# Nanobody mutations against an Erythrobacter TonB C-terminal domain-containing protein

The target is a TonB C-terminal domain-containing protein from Erythrobacter.

Target sequence: MTRYTYKPLRHLAVPVLALGLSLPMVASPALAGDQEQIEVTSKSEMKRWQDKATRKLNNALRQAPGRHSVVPGNGIVQIAFRMGADGRPEQLEVHSNSADWKAERMAKYAVKRLGNISDVPVGNADGARFVANIIFAADQIQHKELKLALARSERARLAAGEAESETIVLGG

Starting nanobody, numbered sequentially along the chain: QVQLVESGGGLVQPGRSLRLSCAASGYINSKARLAWYRQAPGKQRELVASINFKESTVYADSVKGRFTISRDNGKNTVYLQMNSLKPEDTAVYYCNVQYLDYWGQGTQVTVSS

Co-folded model of the target and the binder:
């Protein structure tokens, strides 16, 4: 089994319990001085959208037809898609499937159930490319291992420095 | 059960080439993404290259332009052509169905002058 190093989370430290002197240097979220603050805010909006979309995917998977009678195999299904004219996912295409045909069917069902995605926080949603990474795991150990493998693969993709960094990724 | 067998490793001088092969037995989804990973002593295993069933590829920056991944769509076989080898390419190379925990013994590649 492959082990990997946890990537550090970048968080703004909360300056709690400061001395009686006010902390005039406290990094206020509203202190907009430069492009760095705007970029952090934009990344926060995208992260919140991605988390919401991921919850919708998970909810849809729990409601997928036949999920109780046919158990999908372990693996990850990657579904690529675009936003349609009605704001819903369209042009679904399998990028990869390491599980089985049941997982693929459930993954496509879940992506179709995302509903309207036009609220994605980008300047050109019509031109955006989306990839949903959907994990199928029989237990929590397998799920954790697949999440770790996905995170490693995503770091490698982003480090490649290609146009794939412009792809909006959800799921996981 | 899936078994993966890597071959084609060896000891070579810098600047030379090697071709790795990986044969899989058992069932693999024909749409699975196949990958090569490598692990140098004391380091974590890292992705080298991957290829999906439509032959779309991803490469680590350190190997772009030197390594080429390919697959035989009619067989469960993946290849890694490694050109212009450098000492930092020294590692055990593993093929893998990406995101699954199926690993073989690996094949040693040593690049040494």

All structures and outcomes here come from computational predictions of the interface, not from measurements.

## Step 1: Asn29Leu

Asn29Leu, in CDR1, makes predicted binding weaker. The binder's Asn29 rests against target Asn97 and hydrogen-bonds to the backbone of target Ala99, whereas the leucine variant cannot be placed reliably. Leucine's side chain cannot hydrogen-bond, which probably makes it a poor partner for this loop backbone. The starting design remains the template.

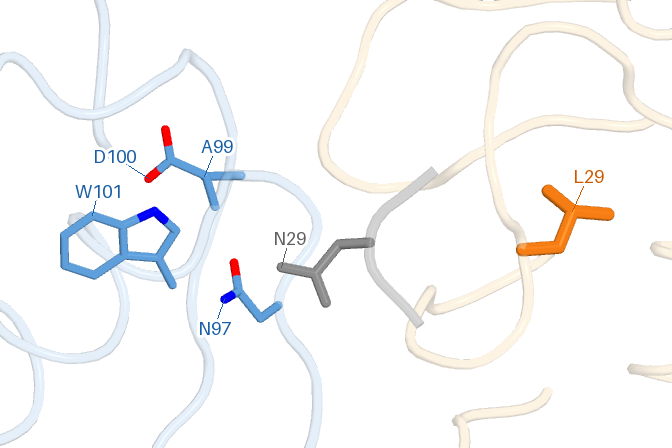
Asn29Leu laid onto the earlier pose near target Asn97 and Ala99, with the old side chain gray, the new one orange and target residues blue. Throughout, dashed lines are the polar contacts of just the one model drawn; a bond that most other predictions lack is treated as absent in the text.

## Step 2: Phe53Leu

In CDR2, Phe53Leu is predicted to be deleterious. The phenylalanine lies against Val94 on a target strand, and with leucine the model settles on no dependable arrangement. Both side chains are hydrophobic, so the size or flat face of the ring may be what matters. Phe53 stays.

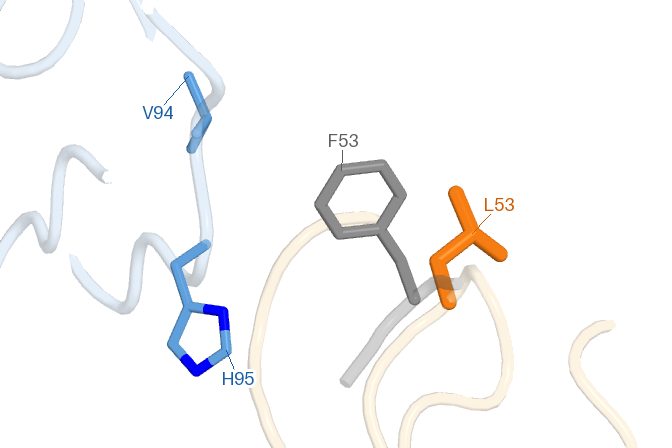
Phe53Leu beside target Val94 and His95.

## Step 3: Tyr99Phe

Predicted affinity rises with Tyr99Phe, in CDR3. The tyrosine contacts target Ile76, Ala149, Leu150 and Ser153, and hydrogen-bonds to that serine. Phenylalanine gives up the hydrogen bond and the Ala149 contact, keeps the other packing and adds target Gln78.

This site between strand and helix is partly hydrophobic, and the hydroxyl's bond may not repay the cost of taking it out of water. The Phe99 variant becomes the template.

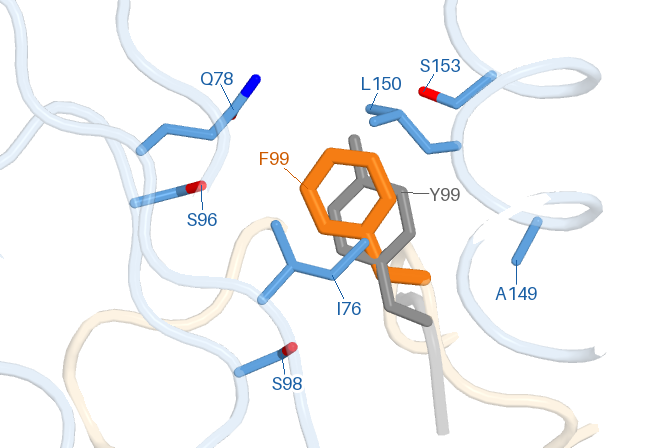
Tyr99Phe among target Ile76, Gln78, Ala149, Leu150 and Ser153.

## Step 4: Phe99Leu

With Phe99Leu at the same CDR3 position, the modelled interface improves. Leucine keeps the packing against target Ile76, Gln78, Leu150 and Ser153, and its backbone gains a hydrogen bond to target Ser98. Elsewhere, binder Trp103 comes to rest on target Arg152, while hydrogen bonds from binder Asn52 to the target His95 backbone and from binder Gln98 to target Ser153 disappear.

The site evidently accepts a nonaromatic hydrophobe. The smaller residue may let the nanobody settle differently, although no single contact clearly accounts for the gain. Leu99 is carried forward.

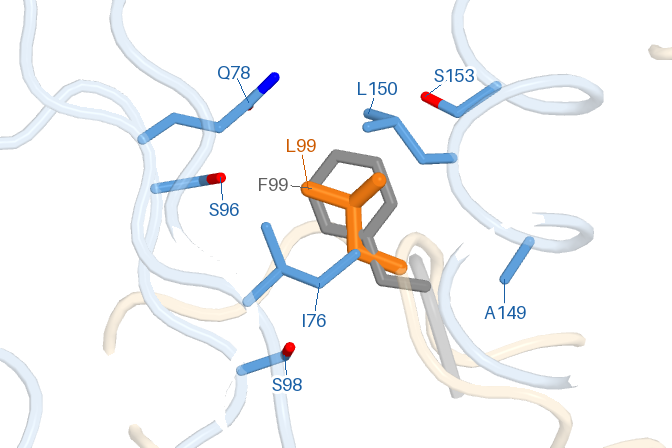
Phe99Leu with target Ile76, Gln78, Ser98, Leu150 and Ser153.

## Step 5: Arg33Leu and Lys54Tyr

Combining Arg33Leu in CDR1 with Lys54Tyr in CDR2 makes predicted binding much weaker. In the template, Arg33 hydrogen-bonds to target Gln78 and Ser153. Lys54 only grazes target Glu93, although they form a salt bridge in the starting design.

The double mutant has no reliable placement on the target. It removes two positive charges and changes the shape of both side chains, so neither mutation can be blamed alone. Neither is kept.

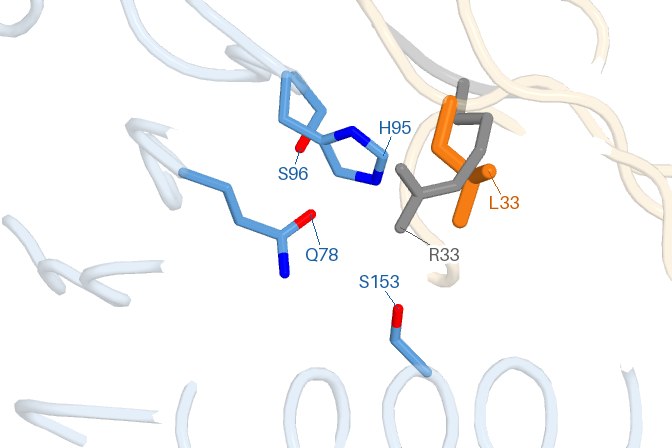
Arg33Leu near target Gln78, His95, Ser96 and Ser153.

## Step 6: Leu99Asn

Leu99Asn, in CDR3, ranks far lower than the template. Leucine fits among target Ile76, Gln78, Leu150 and Ser153, but the asparagine variant yields no trustworthy complex. Since the two residues are similar in size, polarity is the likely problem: an amide needs hydrogen-bond partners that the target's isoleucine and leucine side chains cannot supply. The template keeps Leu99.

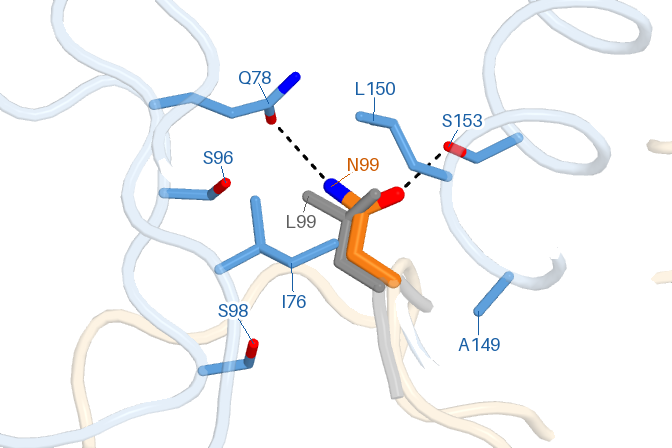
Leu99Asn among target Ile76, Gln78, Leu150 and Ser153.

## Step 7: Phe53Val

Predicted affinity falls sharply with Phe53Val, in CDR2. In this template the ring only brushes target Val94 and His95, yet with valine the docking becomes uncertain. Such light contacts do not explain so large a loss. Taken with the leucine result, it suggests that smaller aliphatic residues cannot replace the ring, which may also help to shape CDR2. Phe53 is retained.

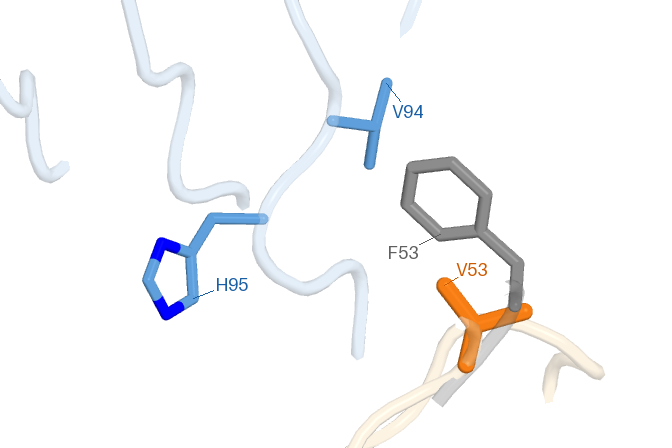
Phe53Val next to target Val94 and His95.

## Step 8: Tyr59Glu

Tyr59Glu, in CDR2, is predicted to be neutral. Neither residue makes lasting contact with the target, which probably explains why exchanging an aromatic ring for a negative charge matters so little. The template is unchanged.

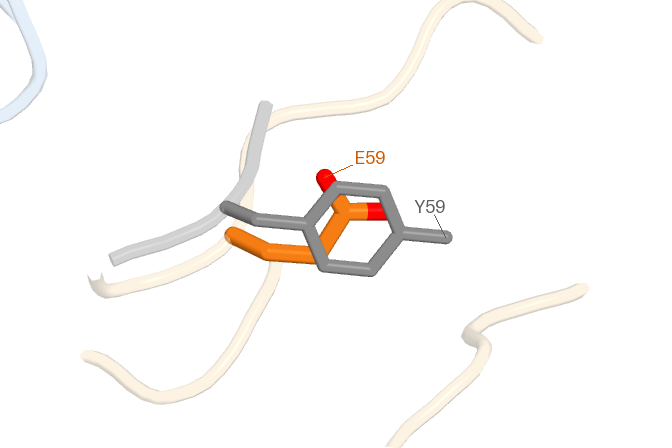
Tyr59Glu, with no target residue close enough to be drawn.

## Step 9: Val58Ile

The CDR2 mutation Val58Ile leaves predicted binding about the same. Valine makes only glancing contact with target Ala160, as does isoleucine. The extra carbon appears to find nothing more to pack against at this edge of the interface, and Val58 stays.

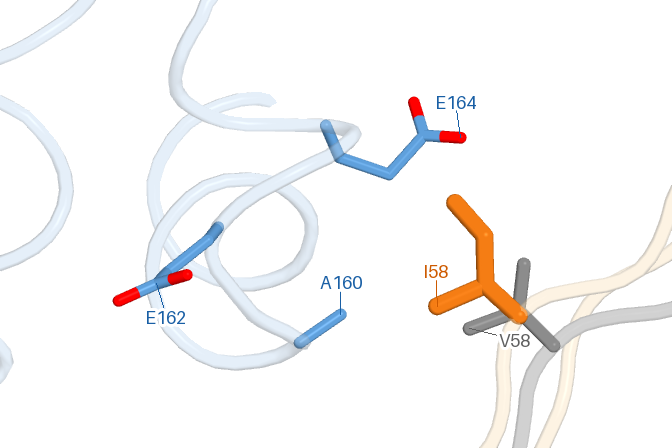
Val58Ile near target Ala160, Glu162 and Glu164.

## Step 10: Asn29Ser

The modelled interface deteriorates greatly with Asn29Ser, in CDR1. Here the binder's asparagine lies against target Asn97 and Ser98 and hydrogen-bonds to the backbone of target Ala99. With serine, no convincing bound structure emerges. Serine can hydrogen-bond but is shorter, and it may not reach a partner from where this template holds the loop. The mutation is not carried forward.

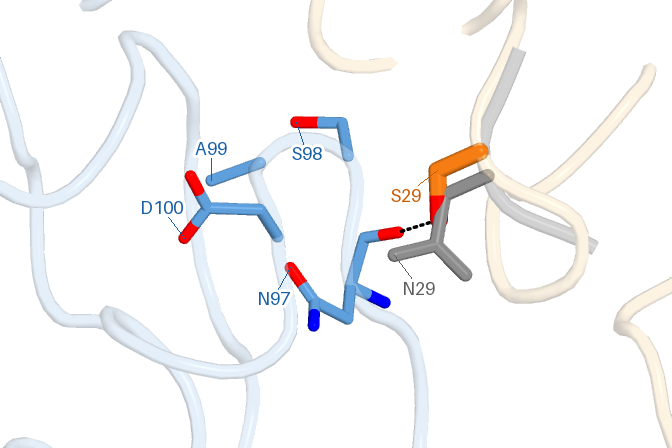
Asn29Ser beside target Asn97, Ser98 and Ala99.

## Step 11: Arg33Ile and Leu99Phe

Together, Arg33Ile in CDR1 and Leu99Phe in CDR3 are predicted to be beneficial. Position 33 trades its hydrogen bonds with target Gln78 and Ser153 for packing against target Ser96. Phe99 contacts the same side chains as leucine but loses the backbone hydrogen bond to target Ser98.

Elsewhere, binder Asn52 regains its hydrogen bond to the target His95 backbone and forms another to that histidine. Binder Lys31 shifts its packing from target Val94 to Asn97, and binder Trp103 leaves target Arg152.

This variant differs from the step 3 design only by Arg33Ile, and it outranks a template that had already surpassed that design. Isoleucine therefore appears to help when Phe99 is present, perhaps because a compact side chain lets CDR1 and CDR2 sit better along the target strand. Leu99 is untested alongside Ile33. Both mutations enter the template.

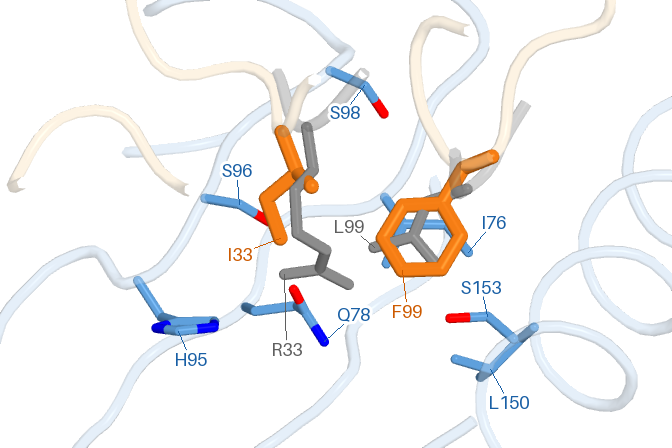
Arg33Ile and Leu99Phe with target Ile76, Gln78, Ser96, Leu150 and Ser153.

## Step 12: Asn29Leu

On this template, Asn29Leu in CDR1 ranks far lower. Asparagine again contacts target Asn97 and hydrogen-bonds to the target Ala99 backbone, and the leucine variant again cannot be docked with any certainty. The same direction in two backgrounds supports the inference that a bulky nonpolar group does not suit this spot. Leucine is not adopted.

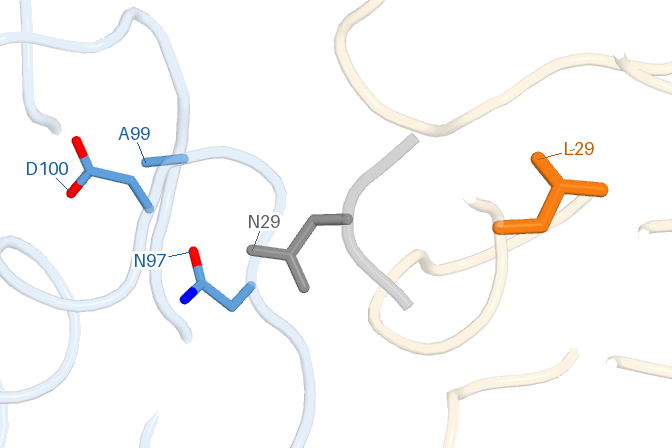
Asn29Leu laid onto the earlier pose, near target Asn97, Ala99 and Asp100.

## Step 13: Gln98Glu

Predicted affinity holds roughly steady with Gln98Glu, in CDR3. Glutamine and glutamate both lie against target Ser153 and hydrogen-bond to it. They have nearly the same shape and either can accept a bond from a hydroxyl, which may be all this position needs. The added charge gains no salt bridge with nearby target Arg152. Gln98 remains in the template.

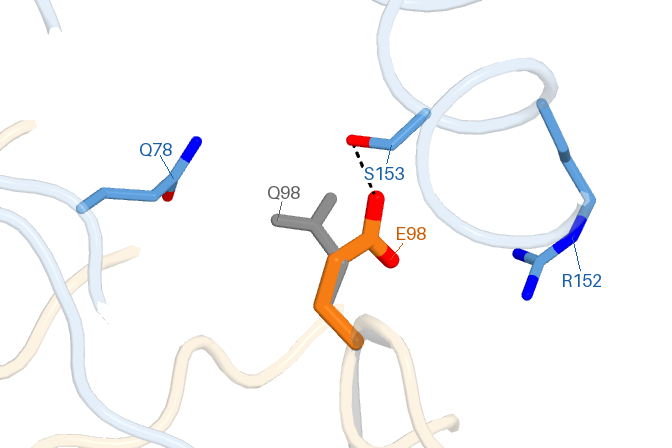
Gln98Glu near target Gln78, Arg152 and Ser153.

## Step 14: Phe99Asp

Phe99Asp, in CDR3, is predicted to be strongly deleterious. The ring packs against target Ile76, Gln78, Leu150 and Ser153, while the aspartate variant finds no credible position on the target. A short, charged side chain would leave much of this space empty and be costly to bury. Like the asparagine result, this points to a need for hydrophobic bulk, and Phe99 is kept.

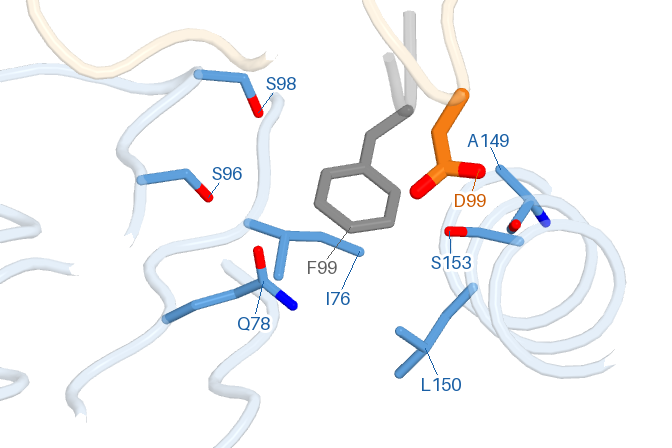
Phe99Asp laid onto the earlier pose, among target Ile76, Gln78, Leu150 and Ser153.

## Step 15: Lys31Tyr

With Lys31Tyr in CDR1, predicted binding is much weaker. The lysine rests on target Asn97, shares a backbone-to-backbone hydrogen bond with it and forms a salt bridge with target Glu104. The tyrosine variant's placement is unresolved.

Tyrosine could in principle keep the backbone bond, but it cannot replace the charge, and its rigid ring may not fit where the flexible lysine does. Lys31 stays.

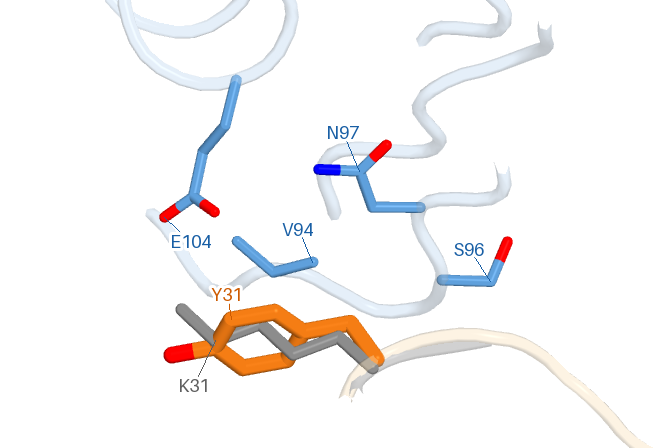
Lys31Tyr with target Val94, Asn97 and Glu104.

## Step 16: Asn29Ser

On the template carrying Ile33 and Phe99, Asn29Ser in CDR1 raises predicted affinity. Asparagine contacts target Asn97 and bonds to the target Ala99 backbone; serine instead bonds to the target Asn97 backbone and packs against target Ser98.

In the binder's framework, Tyr37 gains contact with target Ala156, and Ala60 with target Ala160. Binder Ala32 loses its backbone hydrogen bond with target Asn97, and binder Gln98 no longer packs against target Ser153, though their hydrogen bond remains.

The same mutation is strongly deleterious in the step 10 prediction, where the template has Arg33 and Leu99. The changes at those positions may shift CDR1 enough for the shorter side chain to reach a partner. Ser29 is carried forward.

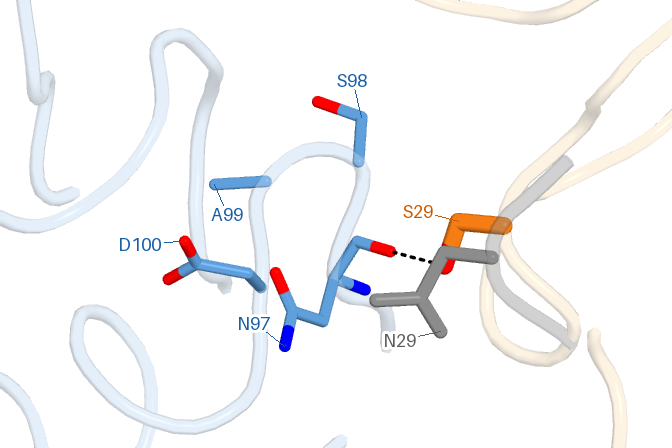
Asn29Ser next to target Asn97, Ser98 and Ala99.

## The resulting design

The step 16 variant is the best overall. It differs from the start by Asn29Ser, Arg33Ile and Tyr99Phe, ranks far higher and has a confidently predicted interface.

Final sequence: QVQLVESGGGLVQPGRSLRLSCAASGYISSKAILAWYRQAPGKQRELVASINFKESTVYADSVKGRFTISRDNGKNTVYLQMNSLKPEDTAVYYCNVQFLDYWGQGTQVTVSS

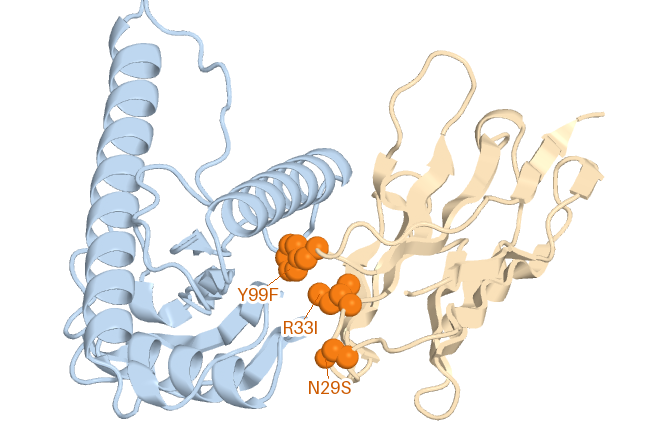
The whole final complex, with the target pale blue, the binder pale orange and side chains that differ from the start as orange spheres.

## What the predictions favor against this target

The predictions favor a hydrophobic residue at binder position 99, packed among target Ile76, Gln78, Leu150 and Ser153. Phenylalanine and leucine both serve, tyrosine ranks below phenylalanine, and asparagine and aspartate are to be avoided.

Along the target's Val94 to Ala99 stretch, they favor hydrogen bonds to the backbone, supplied by binder residues 29, 31 and 52. Position 29 suits a small polar residue and disfavors leucine. Serine is preferred with Ile33 and Phe99, but asparagine with Arg33 and Leu99, so this choice needs rechecking whenever the template changes. Position 31 favors lysine, paired with target Glu104, over tyrosine. With Phe99 present, position 33 favors isoleucine against target Ser96. Position 53 favors phenylalanine over leucine or valine beside target Val94.

Binder position 98 accepts glutamine or glutamate as a partner for target Ser153, and the mutations tried at 58 and 59 make little difference. Framework residues Tyr37, Leu47, Ala60 and Asp61 complete the modelled interface around target Ala156, Ala160 and Gly161, but their side-chain preferences remain untested.